The binder covers a surface of strands and helices on a DUF1902 domain-containing protein from Enterobacterales, where hydrophobic side chains lie among acidic ones. It is a nanobody, numbered here sequentially along its chain rather than by an antibody scheme. Every structure and binding outcome below comes from prediction, and none from measurement.

Target: MGVVITRIEAFVVNVIHDDMWIAECDELGLVTEAKTYDELTEKVWEIAPELYEINGLGDHSEVFRLKFVQEQSSDSRVAL

Starting nanobody: EVQLVESGGGLVQAGGSLRLSCVASGISISNDRLAWYRQPPGNERDWVATILGDKTALADSVKGRFTVSRDNAKNTLYLQMNSLEPEDTATYYCWDGNNKIWGQGTLVTVSS

Here is the predicted structure of the unmutated complex.
């Protein structure tokens, strides 16, 4: 997967749940938050294409990928 | 210390205009990814606009009504808000994506 092919369009979106769901992607300069995980992913996908273009990474004819990454520990659970 | 300070918020009638300012101190913002976010009462913070170099991006809900700009000589980010609607009521925050710093916010209330 990421080991075989490295594409600039595959950006890591870090997901944190702290009172609400928060997404951060440093490569795109993206920060957003939502009450639910589903709303969060919708907001990320509304924003990310605009930031992809304004950062000079490509244009709208290109396909880019996002990796949503969240860590959870055994002593705390986060409802999706 | 390093700060972003917003100003220009207030009470305005629907259809009106406001210009928000975000003055940076302790850092230069001239090459940074800068953004405006807003938090409606009782809701999460939503993305409004981003500026990087000469390029800008705006949320669909504000396209055609809001404009983001900056003045590097004054180390200031602006948000020009026109044709304001009650749903634009929120606390507006500026954000520097390079330094990961938020301003403290300025309240905009749009009355019908």
């Amino acid at each position: 997967m990421g080991v075989v092919i490295t594409r600039i369009e595959a950006f890591v979106v870090n997901v944190i749940h702290d009172d609400m769901w928060i997404a951060e992607c440093d490569e795109l300069g993206l920060v957003t938050e939502a009450k639910t995980y589903d709303e969060l992913t919708e907001k990320v996908w509304e924003i990310a294409p605009e930031l992809y273009e304004i950062n000079g990474l490509g244009d709208h004819s290109e396909v880019f990928r996002l990796k949503f990454v969240q860590e959870q520990s055994s002593d705390s659970r986060v409802a999706l | 210390e390093v700060q972003l300070v917003e100003s220009g918020g207030g009470l305005v009638q629907a259809g009106g205009s406001l210009r928000l300012s975000c003055v940076a101190s302790g850092i230069s913002i001239s090459n940074d990814r800068l953004a405006w976010y807003r938090q409606p009462p009782g809701n999460e913070r939503d993305w409004v606009a981003t500026i990087l170099g000469d390029k800008t991006a705006l949320a669909d809900s504000v396209k055609g009504r809001f404009t983001v700009s900056r003045d590097n000589a004054k180390n200031t980010l602006y948000l020009q808000m026109n044709s304001l609607e009650p749903e634009d009521t929120a606390t507006y925050y500026c954000w520097d994506g390079n330094n990961k710093i938020w301003g403290q916010g300025t309240l905009v209330t749009v009355s019908s």

Each trial makes one substitution in the running best, initially the starting nanobody, and is judged against it.

Trial 1 puts serine in place of Arg33, in CDR1, and predicted affinity is about unchanged. Arginine hydrogen-bonds to the target's Asn55 and to the backbone of its Asp26 and Glu27, and rests on Gly29. Serine only grazes Gly29, so the contacts do not explain why the loss costs so little.

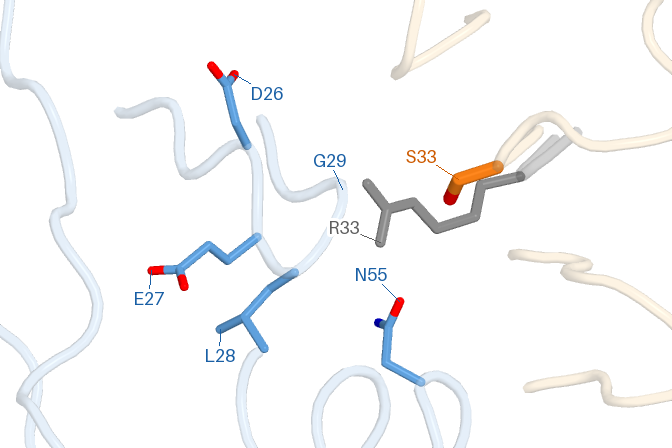
Serine (orange) in place of Arg33 (gray), with target residues Asp26 to Gly29 and Asn55 (blue). In every panel, a dashed line is a polar contact in that particular model; the text counts only contacts that most of the models share.

With asparagine in place of Arg33, trial 2 is predicted to bind about as well. The shorter amide loses arginine's hydrogen bonds and merely brushes the target's Leu28, Gly29 and Asn55. The binder's Lys100 gains a salt bridge to target Glu24, which may compensate.

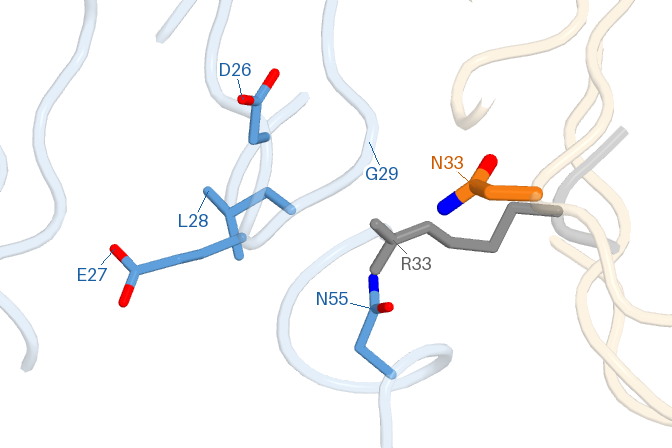
Asparagine in place of Arg33, near target Asp26 to Gly29 and Asn55.

Lysine in place of Arg33, in trial 3, is predicted to improve binding and enters the running best. It keeps the hydrogen bonds to the target's Asp26, Glu27 and Asn55, and packs against Asn55 instead of Gly29. Elsewhere, binder Glu44 loses its hydrogen bond to the backbone of target Lys35. The slimmer cationic tip may fit this acidic site more easily, although the contacts show no clear advantage.

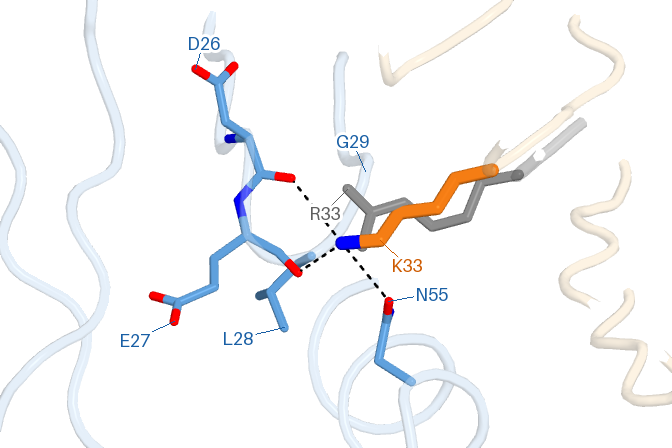
Lysine in place of Arg33, near target Asp26 to Gly29 and Asn55.

Trial 4 places glycine at Lys55, in CDR2, and is predicted to be tolerated without gain. Lysine's packing against target Ile54 dwindles to a faint contact, suggesting that this side chain contributes little.

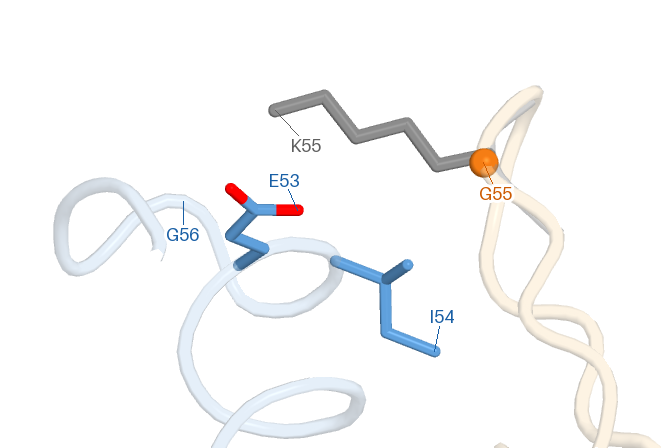
Glycine in place of Lys55, near target Glu53, Ile54 and Gly56.

In trial 5, aspartate in place of Thr50, also in CDR2, is predicted to be severely damaging. Threonine sits against the target's Leu51 and Ile54, whereas the variant cannot be placed reliably on the target. Burying a carboxylate against these hydrophobic helix residues is probably costly.

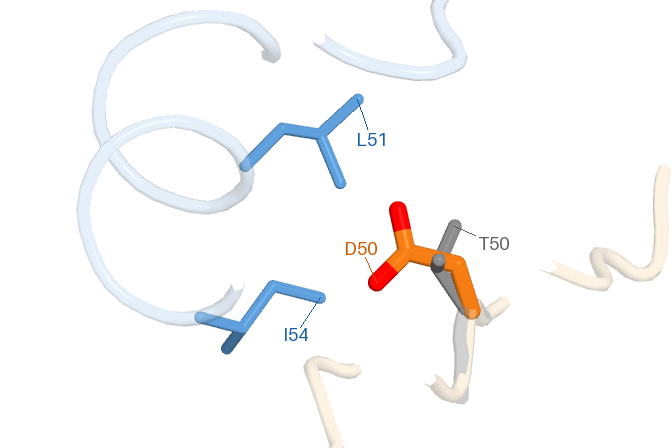
Aspartate in place of Thr50, overlaid on the earlier design's pose, with target Leu51 and Ile54.

Isoleucine in place of Thr50, in trial 6, lowers predicted affinity. It still contacts the target's Leu51 and Ile54, but binder Ala57 leaves Ile54, and binder Lys63 loses its salt bridge to target Glu50. A like-charge contact between binder Asp60 and that glutamate also disappears. The extra bulk may push this side of the nanobody off the helix.

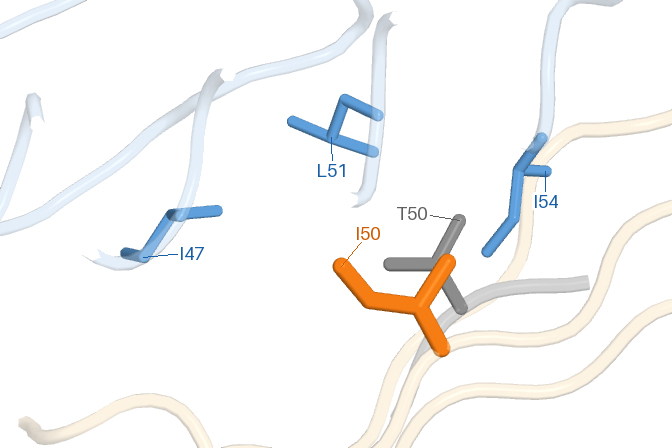
Isoleucine in place of Thr50, near target Ile47, Leu51 and Ile54.

Trial 7 introduces tyrosine in place of Lys100, in CDR3, and is predicted to bind far worse. Lysine lies against the target's Glu24 and forms a salt bridge with Asp26, while the variant has no dependable binding pose. A neutral ring presumably cannot replace the positive charge beside these carboxylates.

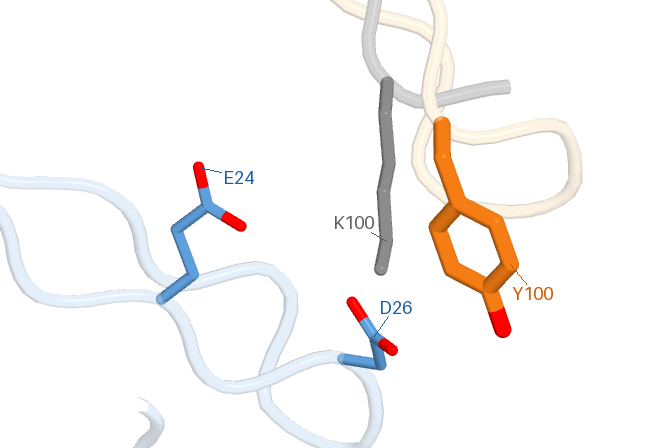
Tyrosine in place of Lys100, near target Glu24 and Asp26.

Aspartate in place of Lys33, in trial 8, is predicted to impair binding. The hydrogen bonds to the target's Asp26, Glu27 and Asn55 give way to glancing contacts with Gly29 and Asn55, although binder Glu44 regains its bond to target Lys35. Aspartate is short, cannot donate to backbone carbonyls, and is probably repelled by the nearby acids.

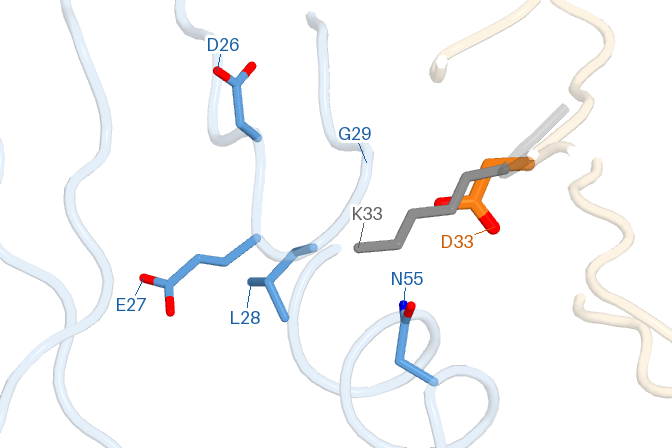
Aspartate in place of Lys33, near target Asp26 to Gly29 and Asn55.

For phenylalanine in place of Ala57, in CDR2, trial 9 gives much lower predicted affinity. Alanine's methyl group rests on target Ile54, and the variant yields no trustworthy pose. There is probably too little room for a ring against the helix.

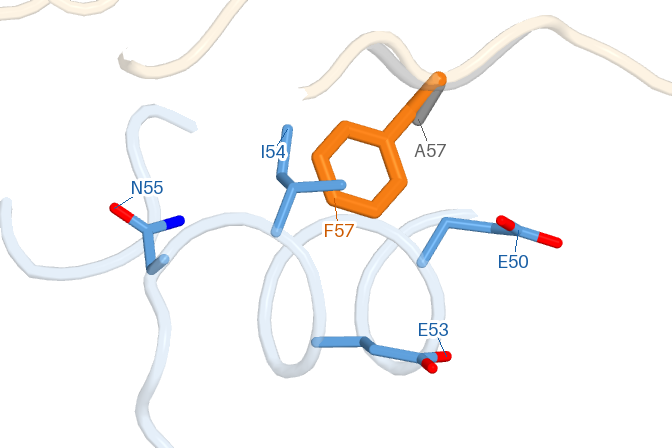
Phenylalanine in place of Ala57, overlaid on the earlier design's pose, with target Glu50 and Glu53 to Asn55.

Trial 10 sets tyrosine in place of Trp95, in CDR3, with little change in predicted binding. Both rings pack against Val31 on the target's strand, so the smaller aromatic appears sufficient to cover it.

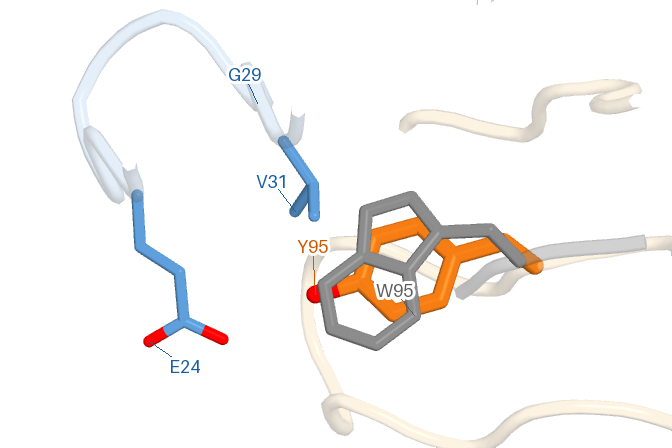
Tyrosine in place of Trp95, near target Glu24, Gly29 and Val31.

Serine in place of Thr50, in trial 11, is predicted to be advantageous and is carried forward alongside Lys33. Lacking threonine's methyl group, it only skims the target's Leu51 and Ile54. Given the aspartate and isoleucine results, a small uncharged residue may be what lets the surrounding surface settle against the helix.

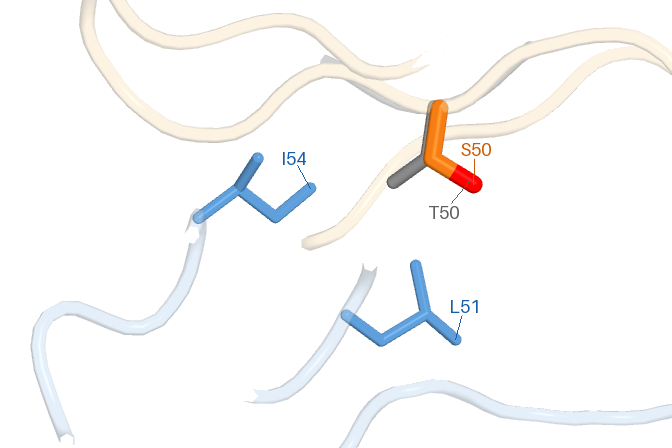
Serine in place of Thr50, near target Leu51 and Ile54.

Trial 12, with lysine in place of Leu52 in CDR2, leaves predicted affinity about level. In the running best, leucine packs against target Asn55, and lysine reaches Ile54 as well. However, binder Lys33 trades its hydrogen bonds to the target's Glu27 and Asn55 for packing against Leu28 and Asn55. The gain and loss may cancel.

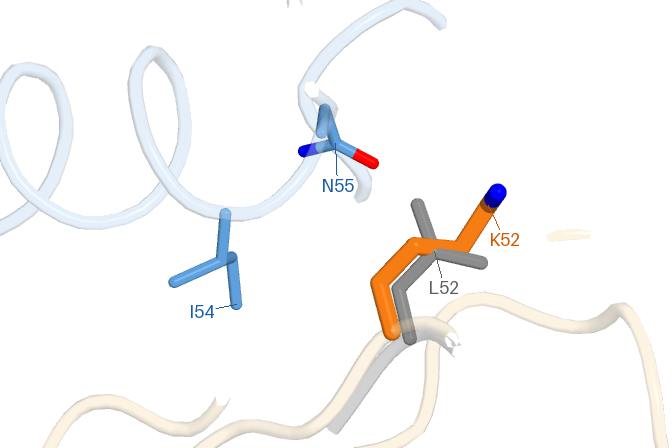
Lysine in place of Leu52, near target Ile54 and Asn55.

Trial 13 puts tyrosine in place of Lys100 in the design now carrying Ser50, and is predicted to impair binding severely. Here lysine forms salt bridges with the target's Glu24 and Asp26. The variant again has no reliable pose, reinforcing the inference that the charge matters.

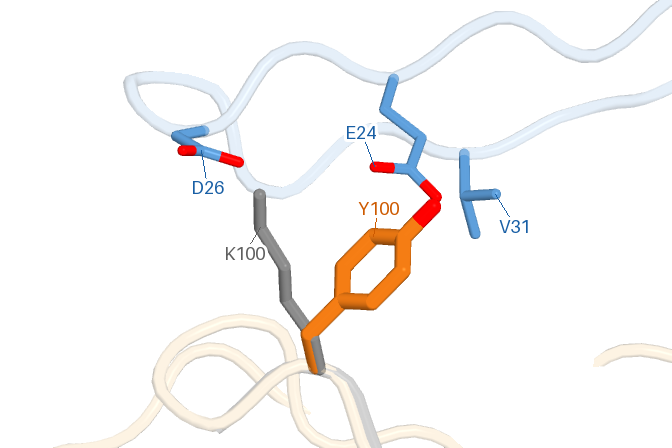
Tyrosine in place of Lys100, overlaid on the earlier design's pose, with target Glu24, Asp26 and Val31.

With isoleucine in place of Leu52, trial 14 is predicted to bind better and becomes the running best. The β-branched side chain adds packing against target Ile54 while keeping contact with Asn55. Binder Lys33 loses its hydrogen bond to target Asp26 but, unlike in trial 12, keeps those to Glu27 and Asn55, which may let the added packing pay off.

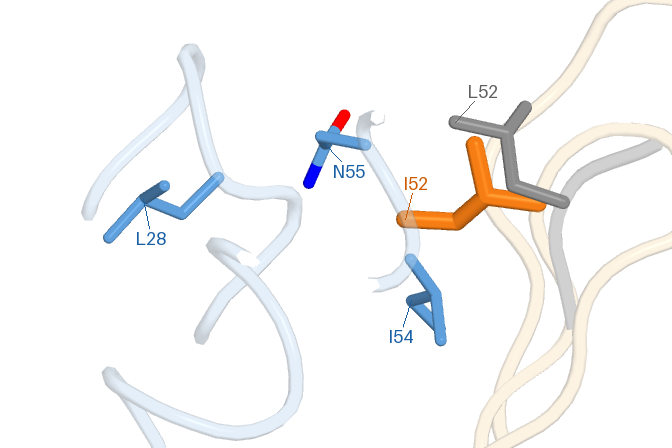
Isoleucine in place of Leu52, near target Leu28, Ile54 and Asn55.

Arginine in place of Ile52, in trial 15, is predicted to be damaging. A hydrogen bond to target Asn55 replaces the packing against Ile54 and Asn55, and binder Asp60 moves away from target Glu50. As in trial 12, binder Lys33 exchanges its hydrogen bonds to the target's Glu27 and Asn55 for packing. A long cation at 52 may disturb that lysine, here with no hydrophobic contact in return.

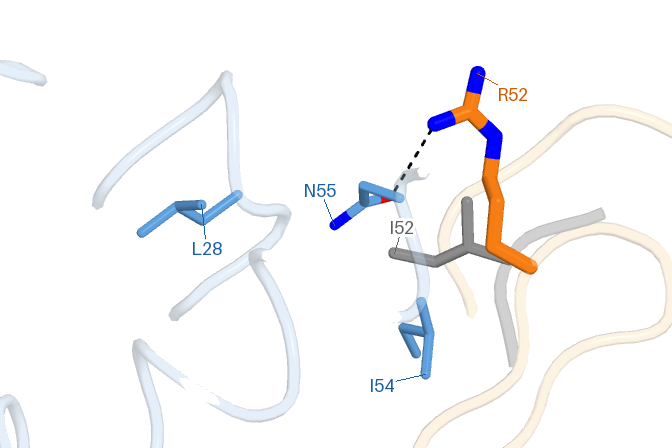
Arginine in place of Ile52, near target Leu28, Ile54 and Asn55.

Trial 16 puts glutamate in place of Ala57 and is predicted to bind far worse. Alanine now lies against the target's Glu50 and Ile54, and no credible pose emerges for the variant. Crowding would account for both this and the phenylalanine result, with repulsion from Glu50 a likely further cost here.

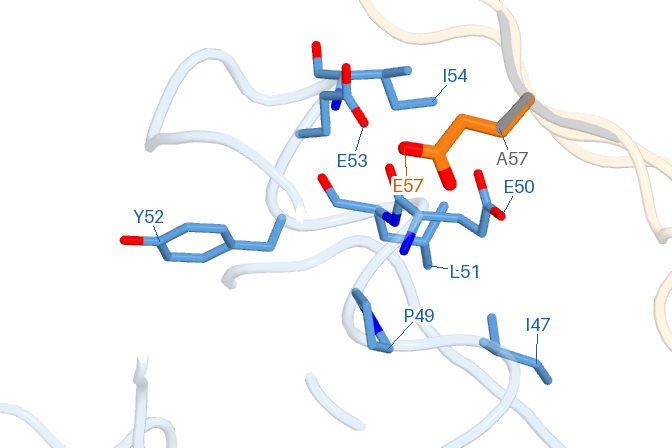
Glutamate in place of Ala57, overlaid on the earlier design's pose, with target Ile47 and Pro49 to Ile54.

In trial 17, threonine in place of Lys33 sharply lowers predicted affinity. Lysine hydrogen-bonds to the target's Asn55 and Glu27 backbone and packs against Gly29, whereas threonine keeps only a slight contact with Gly29. Short reach is an incomplete explanation, since serine and asparagine matched arginine in the starting design. The penalty may depend on branching or on the intervening substitutions.

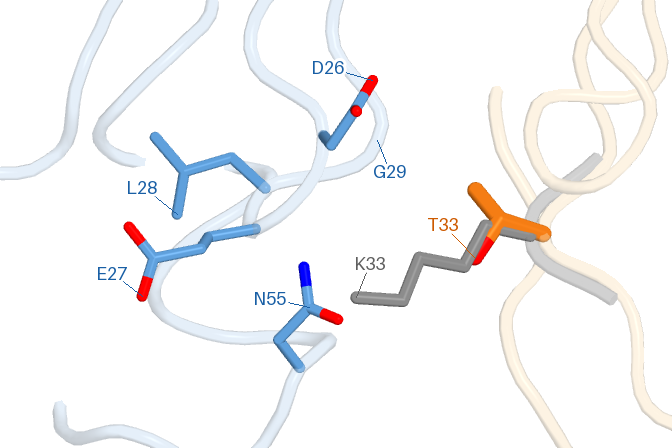
Threonine in place of Lys33, near target Asp26 to Gly29 and Asn55.

The best design overall is that of trial 14, which combines Lys33, Ser50 and Ile52. Its modelled interface is confident, and it is predicted to bind far better than the starting nanobody.

Final nanobody: EVQLVESGGGLVQAGGSLRLSCVASGISISNDKLAWYRQPPGNERDWVASIIGDKTALADSVKGRFTVSRDNAKNTLYLQMNSLEPEDTATYYCWDGNNKIWGQGTLVTVSS

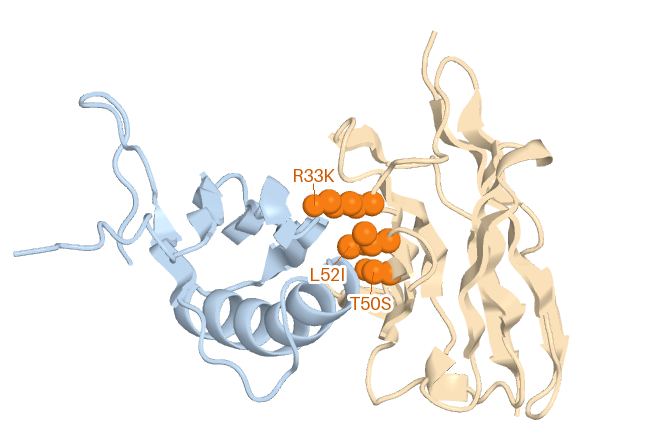
The final complex, with the target in pale blue, the binder in pale orange and the side chains that differ from the start as orange spheres.

Along the target's acidic stretch from Glu24 to Glu27, the predictions favor lysine at binder positions 33 and 100, the former donating hydrogen bonds and the latter forming salt bridges. Against the helix bearing Leu51 and Ile54, they favor small uncharged residues at binder positions 50 and 57 and isoleucine at 52, while the side chain at 55 appears dispensable. Either tryptophan or tyrosine at binder position 95 covers target Val31.

The framework supplies contacts that no trial tested directly. The binder's Tyr37 and Trp102 meet target Val31, its Arg45 lies along target Glu33, and its Trp47 rests on target Ile47 and Glu50. Binder Glu44 and Asp46 pair with target Lys43, and binder Lys63 with target Glu50. Among the binder positions that were varied, the predictions argue against acids at 33, 50 and 57, added bulk at 50 and 57, threonine at 33, arginine at 52 and tyrosine at 100.